A flat, greasy patch on a protein surface invites a binder to bury something oily there. When acidic side chains ring that patch, the binder has a second job: placing positive charge around the rim without disturbing the greasy center. This is the problem posed by the DUF6894 domain-containing protein from Sphingomonas, and the binder set against it is a nanobody. Every structure and every outcome described here is computed; nothing has been measured.

Target sequence: MPRFYFDLYNGLGLTKDEEGQAAPDEGAARDLAIESIRSLLGDEVQGGELDLRGRVEIKRDTGEVVMQVRFDEAVSVRLPEESRHH

Starting nanobody sequence: QVQLVQSGGGLVQAGGSLRLSCAASVRGLRIQTMGWYRQAPGKQRELVADISRGGSTNYADSGKGRFTISRDNAKNTVYLQMNRLKPEDTAVYYCHALWVFVSIQHAWGQGTQVTVSS

A model of the two together, with the target as the first chain:
């Protein structure tokens, strides 16, 4: 299986993925990124904060960026409007 | 990137004690393992102790019985209490953190000098 690398960009800057993870294709790699972003955001929410400024860049072993997944693409957020019921 | 801020260390007489601290600056990440490694001049970096988020500890033989690792998960901070220090404990001590984001990730502190005089 191909190996993909998942570099994390957020308020702390860049965290490079040095180990990588095998996945059958780019779609599977995207699903892994989404699951990991959701886990990261879930832990942040447990601490009382949610910061959607960030992304994951998915790369091959060649360094080629094959896609990116923004944090705000990994979750759906609904906010109340002042005059509405949610 | 995760940043590890170390404090403690310094010069101490043999038989003395020191306490090292290391705080991780994290947002939304659960640090699974934290610990210390050390490196004396001309030697390889070696494990001293680590501790899991659940509190499971692992000690190298060189400090077993003299060193105690502990952790405060709310502060993402790890502590190493070093008692009955020997000149052989002289080294630079590095904080280490391990977490998973897709794959296993690591971060290292800048190091702190511990010097034990005889």

Residues are numbered sequentially along each chain. In the starting model, the nanobody's F101, in the third binding loop (CDR3), sits against the target's L8, S36, I37, L40 and V56. Next to it, V102 packs against the target's F6 and Q21 and makes a backbone hydrogen bond to S36. S103 and Q105 each hydrogen-bond to the target's D17. From CDR1, R27 forms salt bridges with the target's E44 and E49, R30 pairs with D43, and L29 rests on L40. This is the first baseline.

Round 1 tests F101→V in CDR3. The modelled interface deteriorates. F101 fills the greasy patch between L8, I37, L40 and V56, whereas the model with V101 has no placement reliable enough to read. Valine is smaller and has no aromatic ring, so it probably covers less of that surface. F101 stays.

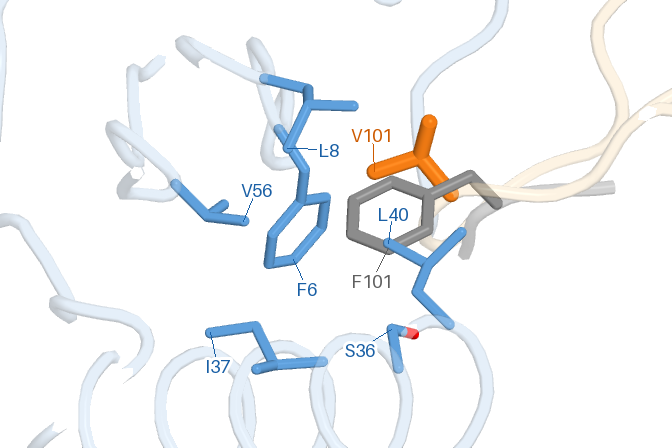
Close-up of F101→V with the target's F6, L8, S36, I37, L40 and V56; the old side chain is gray, the new one orange and the target's residues blue. Each close-up shows one of several predicted models, with close polar atoms joined by dashes; the description keeps to bonds found in a majority of the models.

Round 2 combines R53→Q in CDR2 with Q105→R in CDR3. The modelled interface improves, and both mutations enter the baseline. Position 53 has no steady target contact before or after. At 105, glutamine's single hydrogen bond to D17 gives way to a salt bridge with D17, plus side-chain hydrogen bonds to the backbone of F6, T15 and K16. Positive charge beside an acid is a likely reason for the gain, though the pair was not separated.

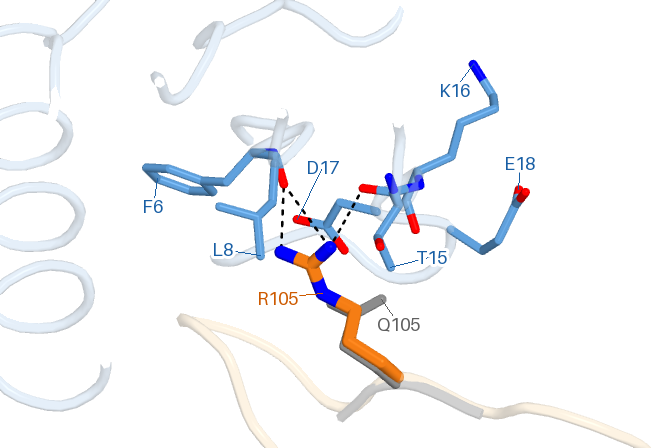
Close-up of Q105→R with the target's F6, L8, T15, K16, D17 and E18.

Round 3 makes one mutation, R105→K. The modelled interface deteriorates sharply. The charge is the same, yet the model no longer settles on a dependable pose. Arginine's larger head group can serve several partners at once, as R105 does with D17 and the nearby backbone; lysine's single amine has less to offer, which may be why charge alone is not enough. R105 remains.

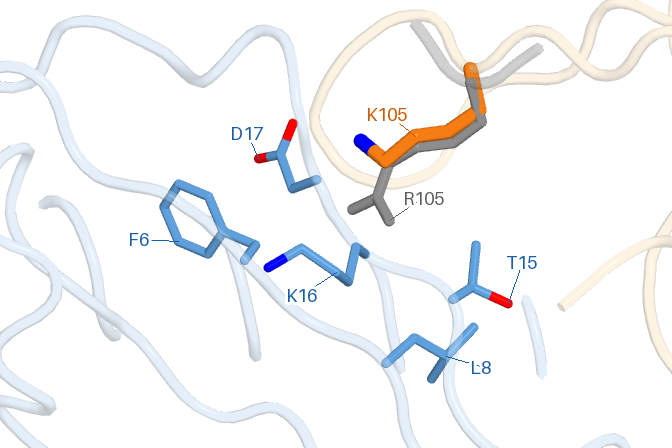
Close-up of R105→K with the target's F6, L8, T15, K16 and D17.

Round 4 brings L29→W, F101→Y and S103→R together. There is a large deterioration in the modelled interface, and no trustworthy contacts survive to be compared. In the baseline, L29 touches L40, F101 fills the greasy patch, and S103 bonds to D17 and packs on E19. Tyrosine would carry a polar hydroxyl into oily surroundings, a possible cost, but the three effects cannot be told apart. None is kept.

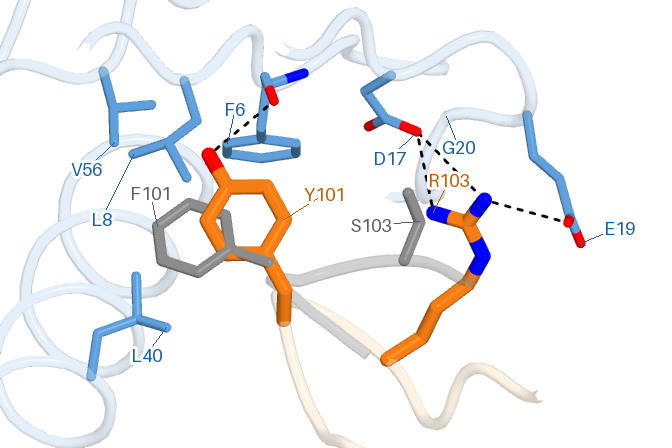
Close-up of F101→Y and S103→R with the target's F6, L8, D17, E19, G20, L40 and V56.

Round 5 is R27→K, S103→M and R105→N. Again the modelled interface deteriorates badly, without a usable pose. The baseline's R27 reaches the target's E44, E49 and D51, while S103 and R105 both engage D17. R27→K keeps its charge, but R105→N gives one up next to an acid, which plausibly contributes. The shared result does not show how much, and the baseline stands.

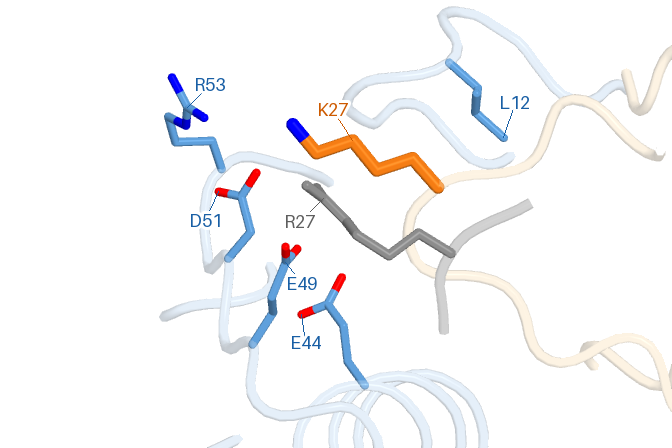
Close-up of R27→K with the target's L12, E44, E49, D51 and R53.

Round 6 pairs G28→S in CDR1 with F101→D in CDR3. The modelled interface is far worse off. G28 only grazes L40, D43 and E44, but F101 is the residue buried against L8, I37, L40 and V56. A charged aspartate is a poor match for that oily surface, so it is the likelier culprit, though G28→S is not cleared. Both mutations are dropped.

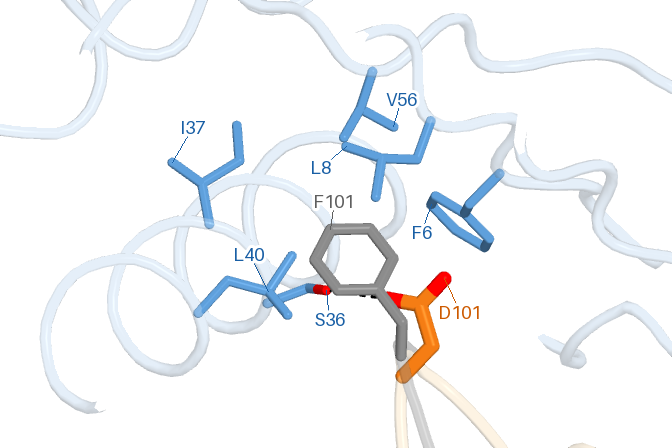
Close-up of F101→D with the target's F6, L8, S36, I37, L40 and V56.

Round 7 tries V102→L with S103→E, neighbors in CDR3. Predicted binding suffers heavily: the modelled interface deteriorates by a wide margin. V102 had packed on F6 and Q21, and S103 had bonded to D17 while resting on E19. Glutamate puts negative charge beside those two acids, so repulsion is a reasonable inference; the part played by the larger leucine stays unknown. The baseline keeps V102 and S103.

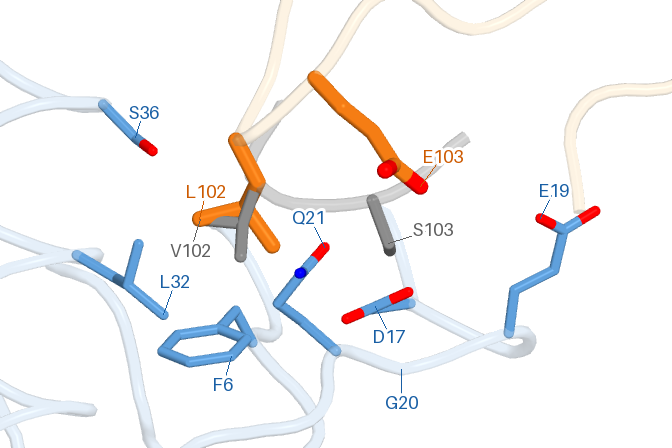
Close-up of V102→L and S103→E with the target's F6, D17, E19, G20, Q21, L32 and S36.

Round 8 joins Q32→K in CDR1 to W99→Q and S103→R in CDR3. The modelled interface improves, and all three are carried forward. K32 gains a salt bridge with D43, and R103 gains salt bridges with D17 and E19 plus a hydrogen bond to the backbone of G20. Q99 loses the tryptophan's packing on T15. The pose also shifts: G28 and L29 pick up backbone hydrogen bonds to the loop at N10, L12 and T15, while L29 leaves L40, R30 loses its salt bridge with D43 and R105 lets go of F6. Added positive charge at an acidic rim fits the gain, but no single mutation can claim it.

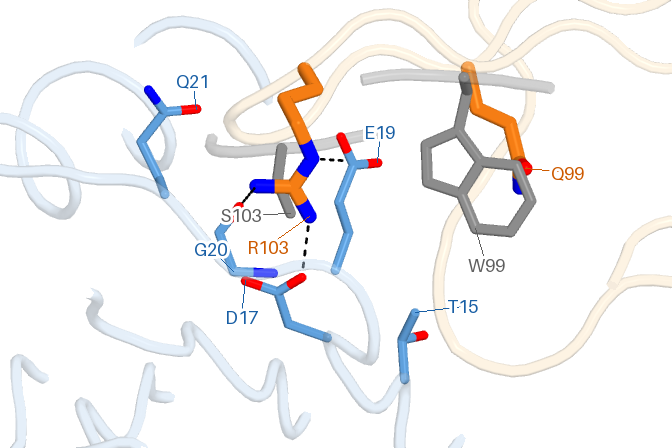
Close-up of S103→R and W99→Q with the target's T15, D17, E19, G20 and Q21.

Round 9 tests Q53→R together with R103→S. The modelled interface deteriorates markedly, even though R53 forms a new salt bridge with E44. On the other side of the ledger, S103 keeps only glancing contact with D17, E19 and G20, and V102 loses its backbone hydrogen bond to S36. Serine carries no charge to pair with the two acids, which may outweigh the gain at E44. Q53 and R103 stay.

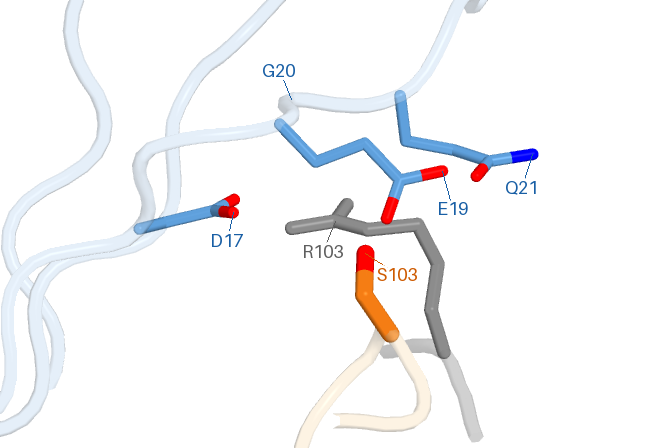
Close-up of R103→S with the target's D17, E19, G20 and Q21.

Round 10 changes G54→S in CDR2, and V102→Y and R105→N in CDR3. The outcome is a severe deterioration of the modelled interface, with no pose firm enough to interpret. G54 and R105 make only light contact in this baseline, whereas V102 packs on F6 and Q21. Tyrosine is much bulkier than valine and may not fit there, but the trio leaves that untested. The baseline is unchanged.

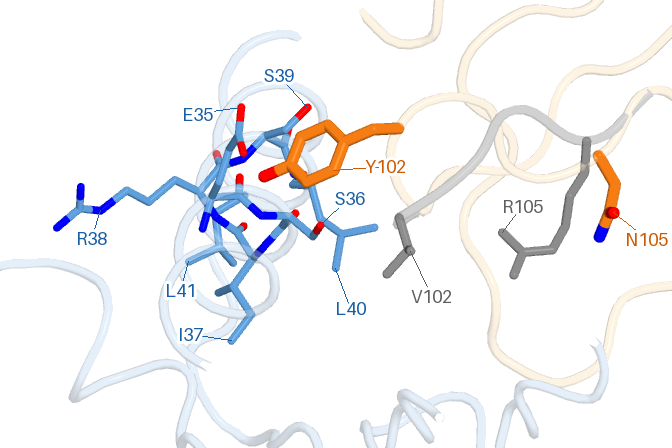
Close-up of V102→Y and R105→N, with the variant laid onto the earlier design's pose, and the target's E35, S36, I37, R38, S39, L40 and L41.

Round 11 isolates K32→H. The modelled interface deteriorates strongly. K32's salt bridge with D43 disappears and H32 merely brushes that residue, while R30 newly packs on E44. Histidine is smaller in reach and mostly uncharged near neutral pH, so the lost charge pairing is a sensible explanation. K32 is retained.

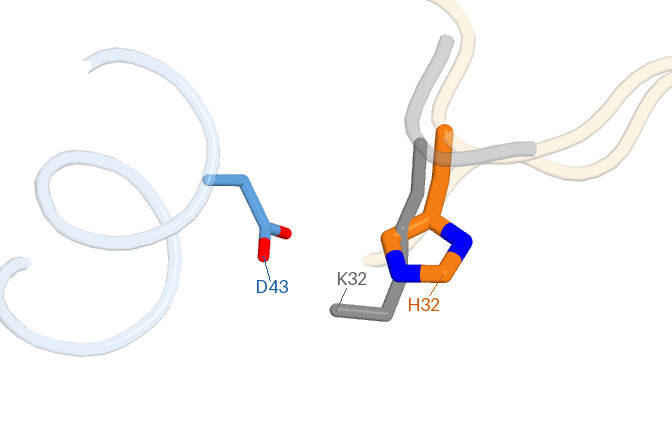
Close-up of K32→H with the target's D43.

Round 12 combines G28→D, L29→F and R105→V. A large deterioration of the modelled interface follows. D28 loses the backbone hydrogen bonds to N10 and L12, F29 trades L8 and T15 for N10 and L12, and F101 loses its contact with I37. V105 only skims E19. Aspartate adds negative charge to a site already rich in acids, a possible penalty, but blame cannot be divided. None is adopted.

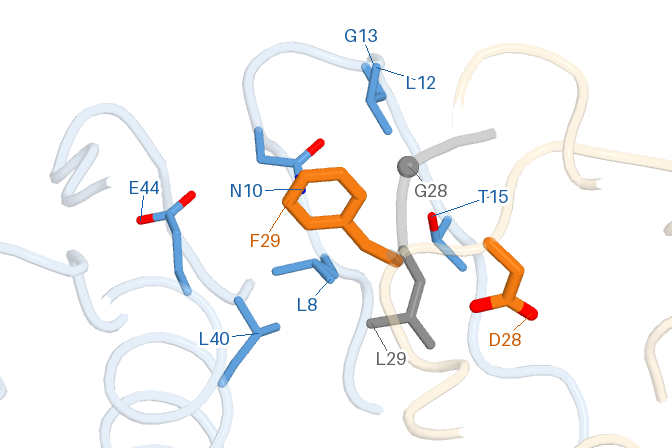
Close-up of L29→F and G28→D with the target's L8, N10, L12, G13, T15, L40 and E44.

Round 13 returns to one position with F101→M. The modelled interface deteriorates by a large margin, and its pose cannot be relied on. Methionine is oily and fairly large, so greasiness by itself does not appear sufficient against L8, I37 and V56; the missing aromatic ring is the probable difference. F101 holds its place.

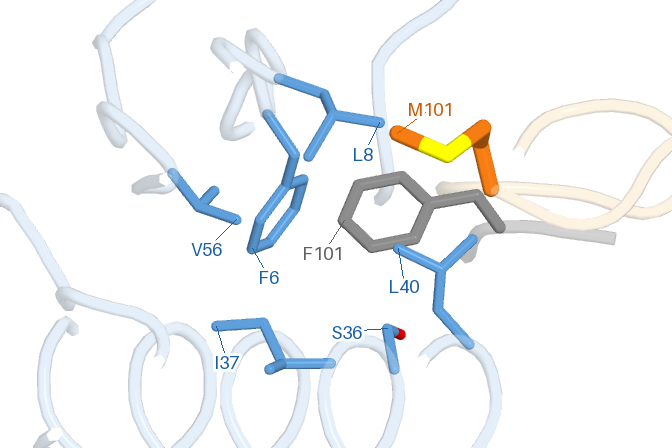
Close-up of F101→M, with the variant laid onto the earlier design's pose, and the target's F6, L8, S36, I37, L40 and V56.

Round 14 makes the single mutation R27→V. The modelled interface deteriorates, though less drastically than in the previous round. R27's backbone hydrogen bond to T15 is gone, as is G28's to L12, and V27 only just meets L12. Valine has a backbone too, so the side chain's influence is presumably indirect; the contacts do not show how. R27 stays.

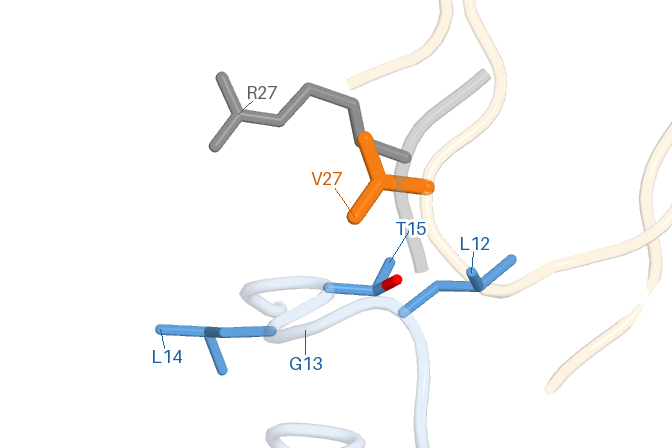
Close-up of R27→V with the target's L12, G13, L14 and T15.

Round 15 groups L29→D, F101→L and R103→W. The modelled interface deteriorates heavily and yields no dependable contacts. The baseline has L29 on L8 and T15, F101 in the greasy patch, and R103 paired with D17 and E19. Tryptophan cannot replace arginine's charge beside those acids, one likely loss among three that remain entangled. All are set aside.

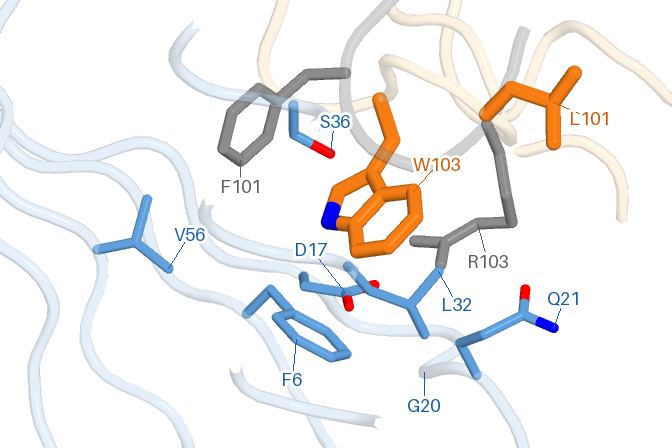
Close-up of R103→W and F101→L with the target's F6, D17, G20, Q21, L32, S36 and V56.

Round 16 places Q53→R alongside R103→G. The modelled interface is much the worse for it, and the pose is unreliable. Glycine has no side chain with which to meet D17 and E19, so losing R103's salt bridges is a plausible cause, although Q53→R is present as well. The baseline keeps both residues.

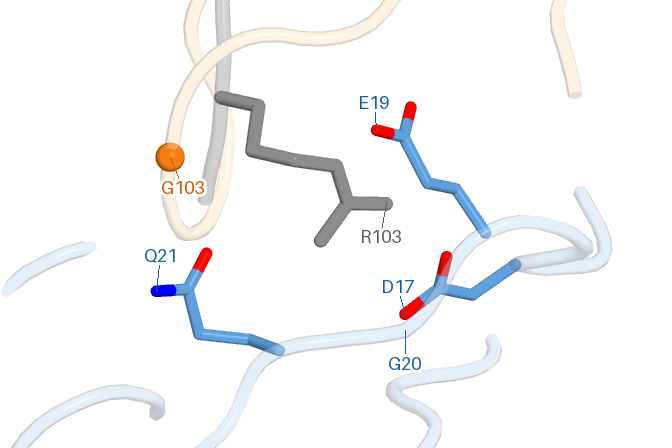
Close-up of R103→G with the target's D17, E19, G20 and Q21.

Round 17 couples G28→A with V102→S. Once more the modelled interface deteriorates greatly, with no settled placement. G28 had been making backbone hydrogen bonds to N10 and L12, and V102 had been packing on F6 and Q21. Serine is smaller and more polar than valine, so it likely suits F6 less well; the share due to G28→A is unresolved. Neither is kept.

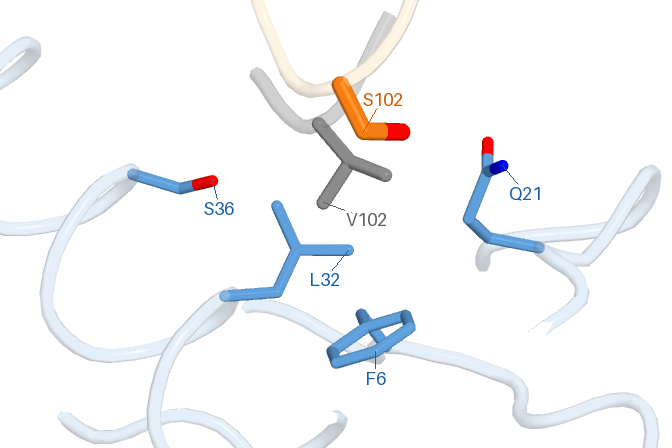
Close-up of V102→S, with the variant laid onto the earlier design's pose, and the target's F6, Q21, L32 and S36.

Round 18 is I31→P in CDR1. The modelled interface improves, and P31 joins the baseline. Neither isoleucine nor proline makes a steady contact with the target. The one listed gain is elsewhere, a salt bridge from R105 to E19, and the contacts do not explain how position 31 brings it about.

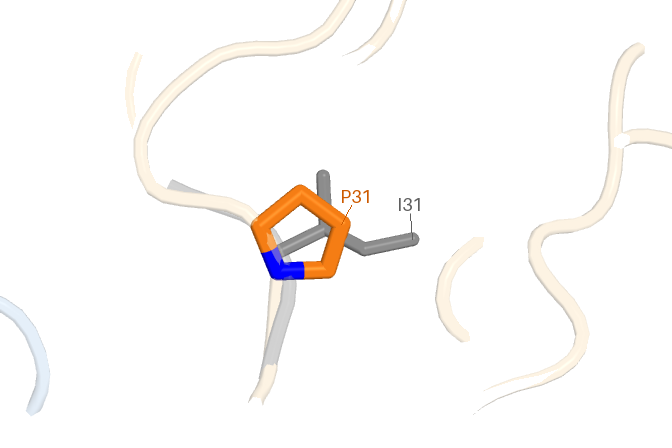
Close-up of I31→P, with no target residue close enough to be drawn.

Round 19 tests G54→H in CDR2. The modelled interface deteriorates, despite more contact at the mutated position: H54 packs on D43 and Q46 and hydrogen-bonds to the backbone of D43. Meanwhile Q53 loses its packing on D43. The bulkier side chain may crowd its neighbor, but the contacts alone do not settle the matter. G54 remains.

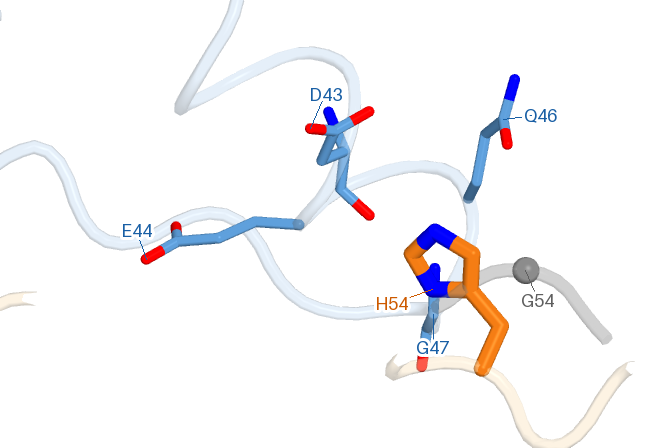
Close-up of G54→H with the target's D43, E44, Q46 and G47.

The best design is therefore the baseline from round 18, carrying I31→P, Q32→K, R53→Q, W99→Q, S103→R and Q105→R. It ranks far better than the start, and its predicted interface is held with moderate confidence.

Final nanobody sequence: QVQLVQSGGGLVQAGGSLRLSCAASVRGLRPKTMGWYRQAPGKQRELVADISQGGSTNYADSGKGRFTISRDNAKNTVYLQMNRLKPEDTAVYYCHALQVFVRIRHAWGQGTQVTVSS

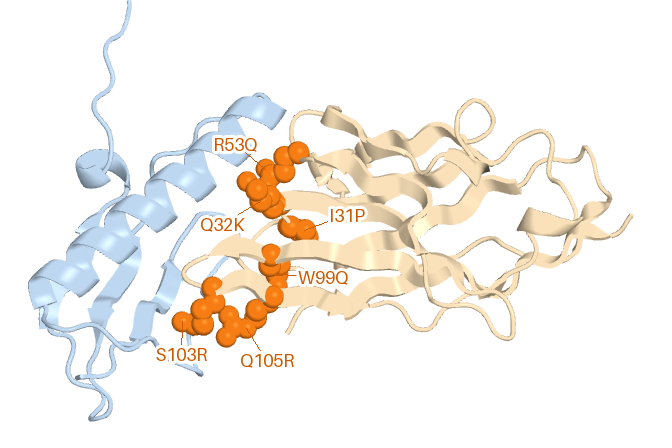
The whole final complex, with the target in pale blue, the binder in pale orange, and the side chains that differ from the start as orange spheres.

What the predictions favor is an aromatic anchor surrounded by well-placed positive charge. Position 101 carries the center: phenylalanine covers the target's L8, I37, L40 and V56, and valine and methionine each fall short when tested alone. Tyrosine, aspartate and leucine also fare badly, but always in company. Beside it, valine at 102 suits F6 and Q21; leucine, tyrosine and serine all sit in losing combinations, so the preference for a compact, oily residue is likely rather than isolated.

Around the rim, lysine at 32 answers D43, and the swap to histidine supports that directly. Arginine at 105 is favored over lysine in a direct comparison, made before the pose shifted. Arginine at 103 meets D17 and E19, and its replacements do poorly, though never alone; the same arginine also appears in one losing combination. In CDR1, R27 is worth keeping over valine, while G28 and L29 contact the loop from N10 to T15 and have only been changed alongside other residues. Proline at 31 helps for reasons the contacts leave open.

The things to avoid are shrinking or replacing the aromatic anchor, giving up positive charge at 32, and, more tentatively, adding acids to a site that already has many. Extra contact is no guarantee either: histidine at 54 gains some and still loses ground, so glycine is preferred there.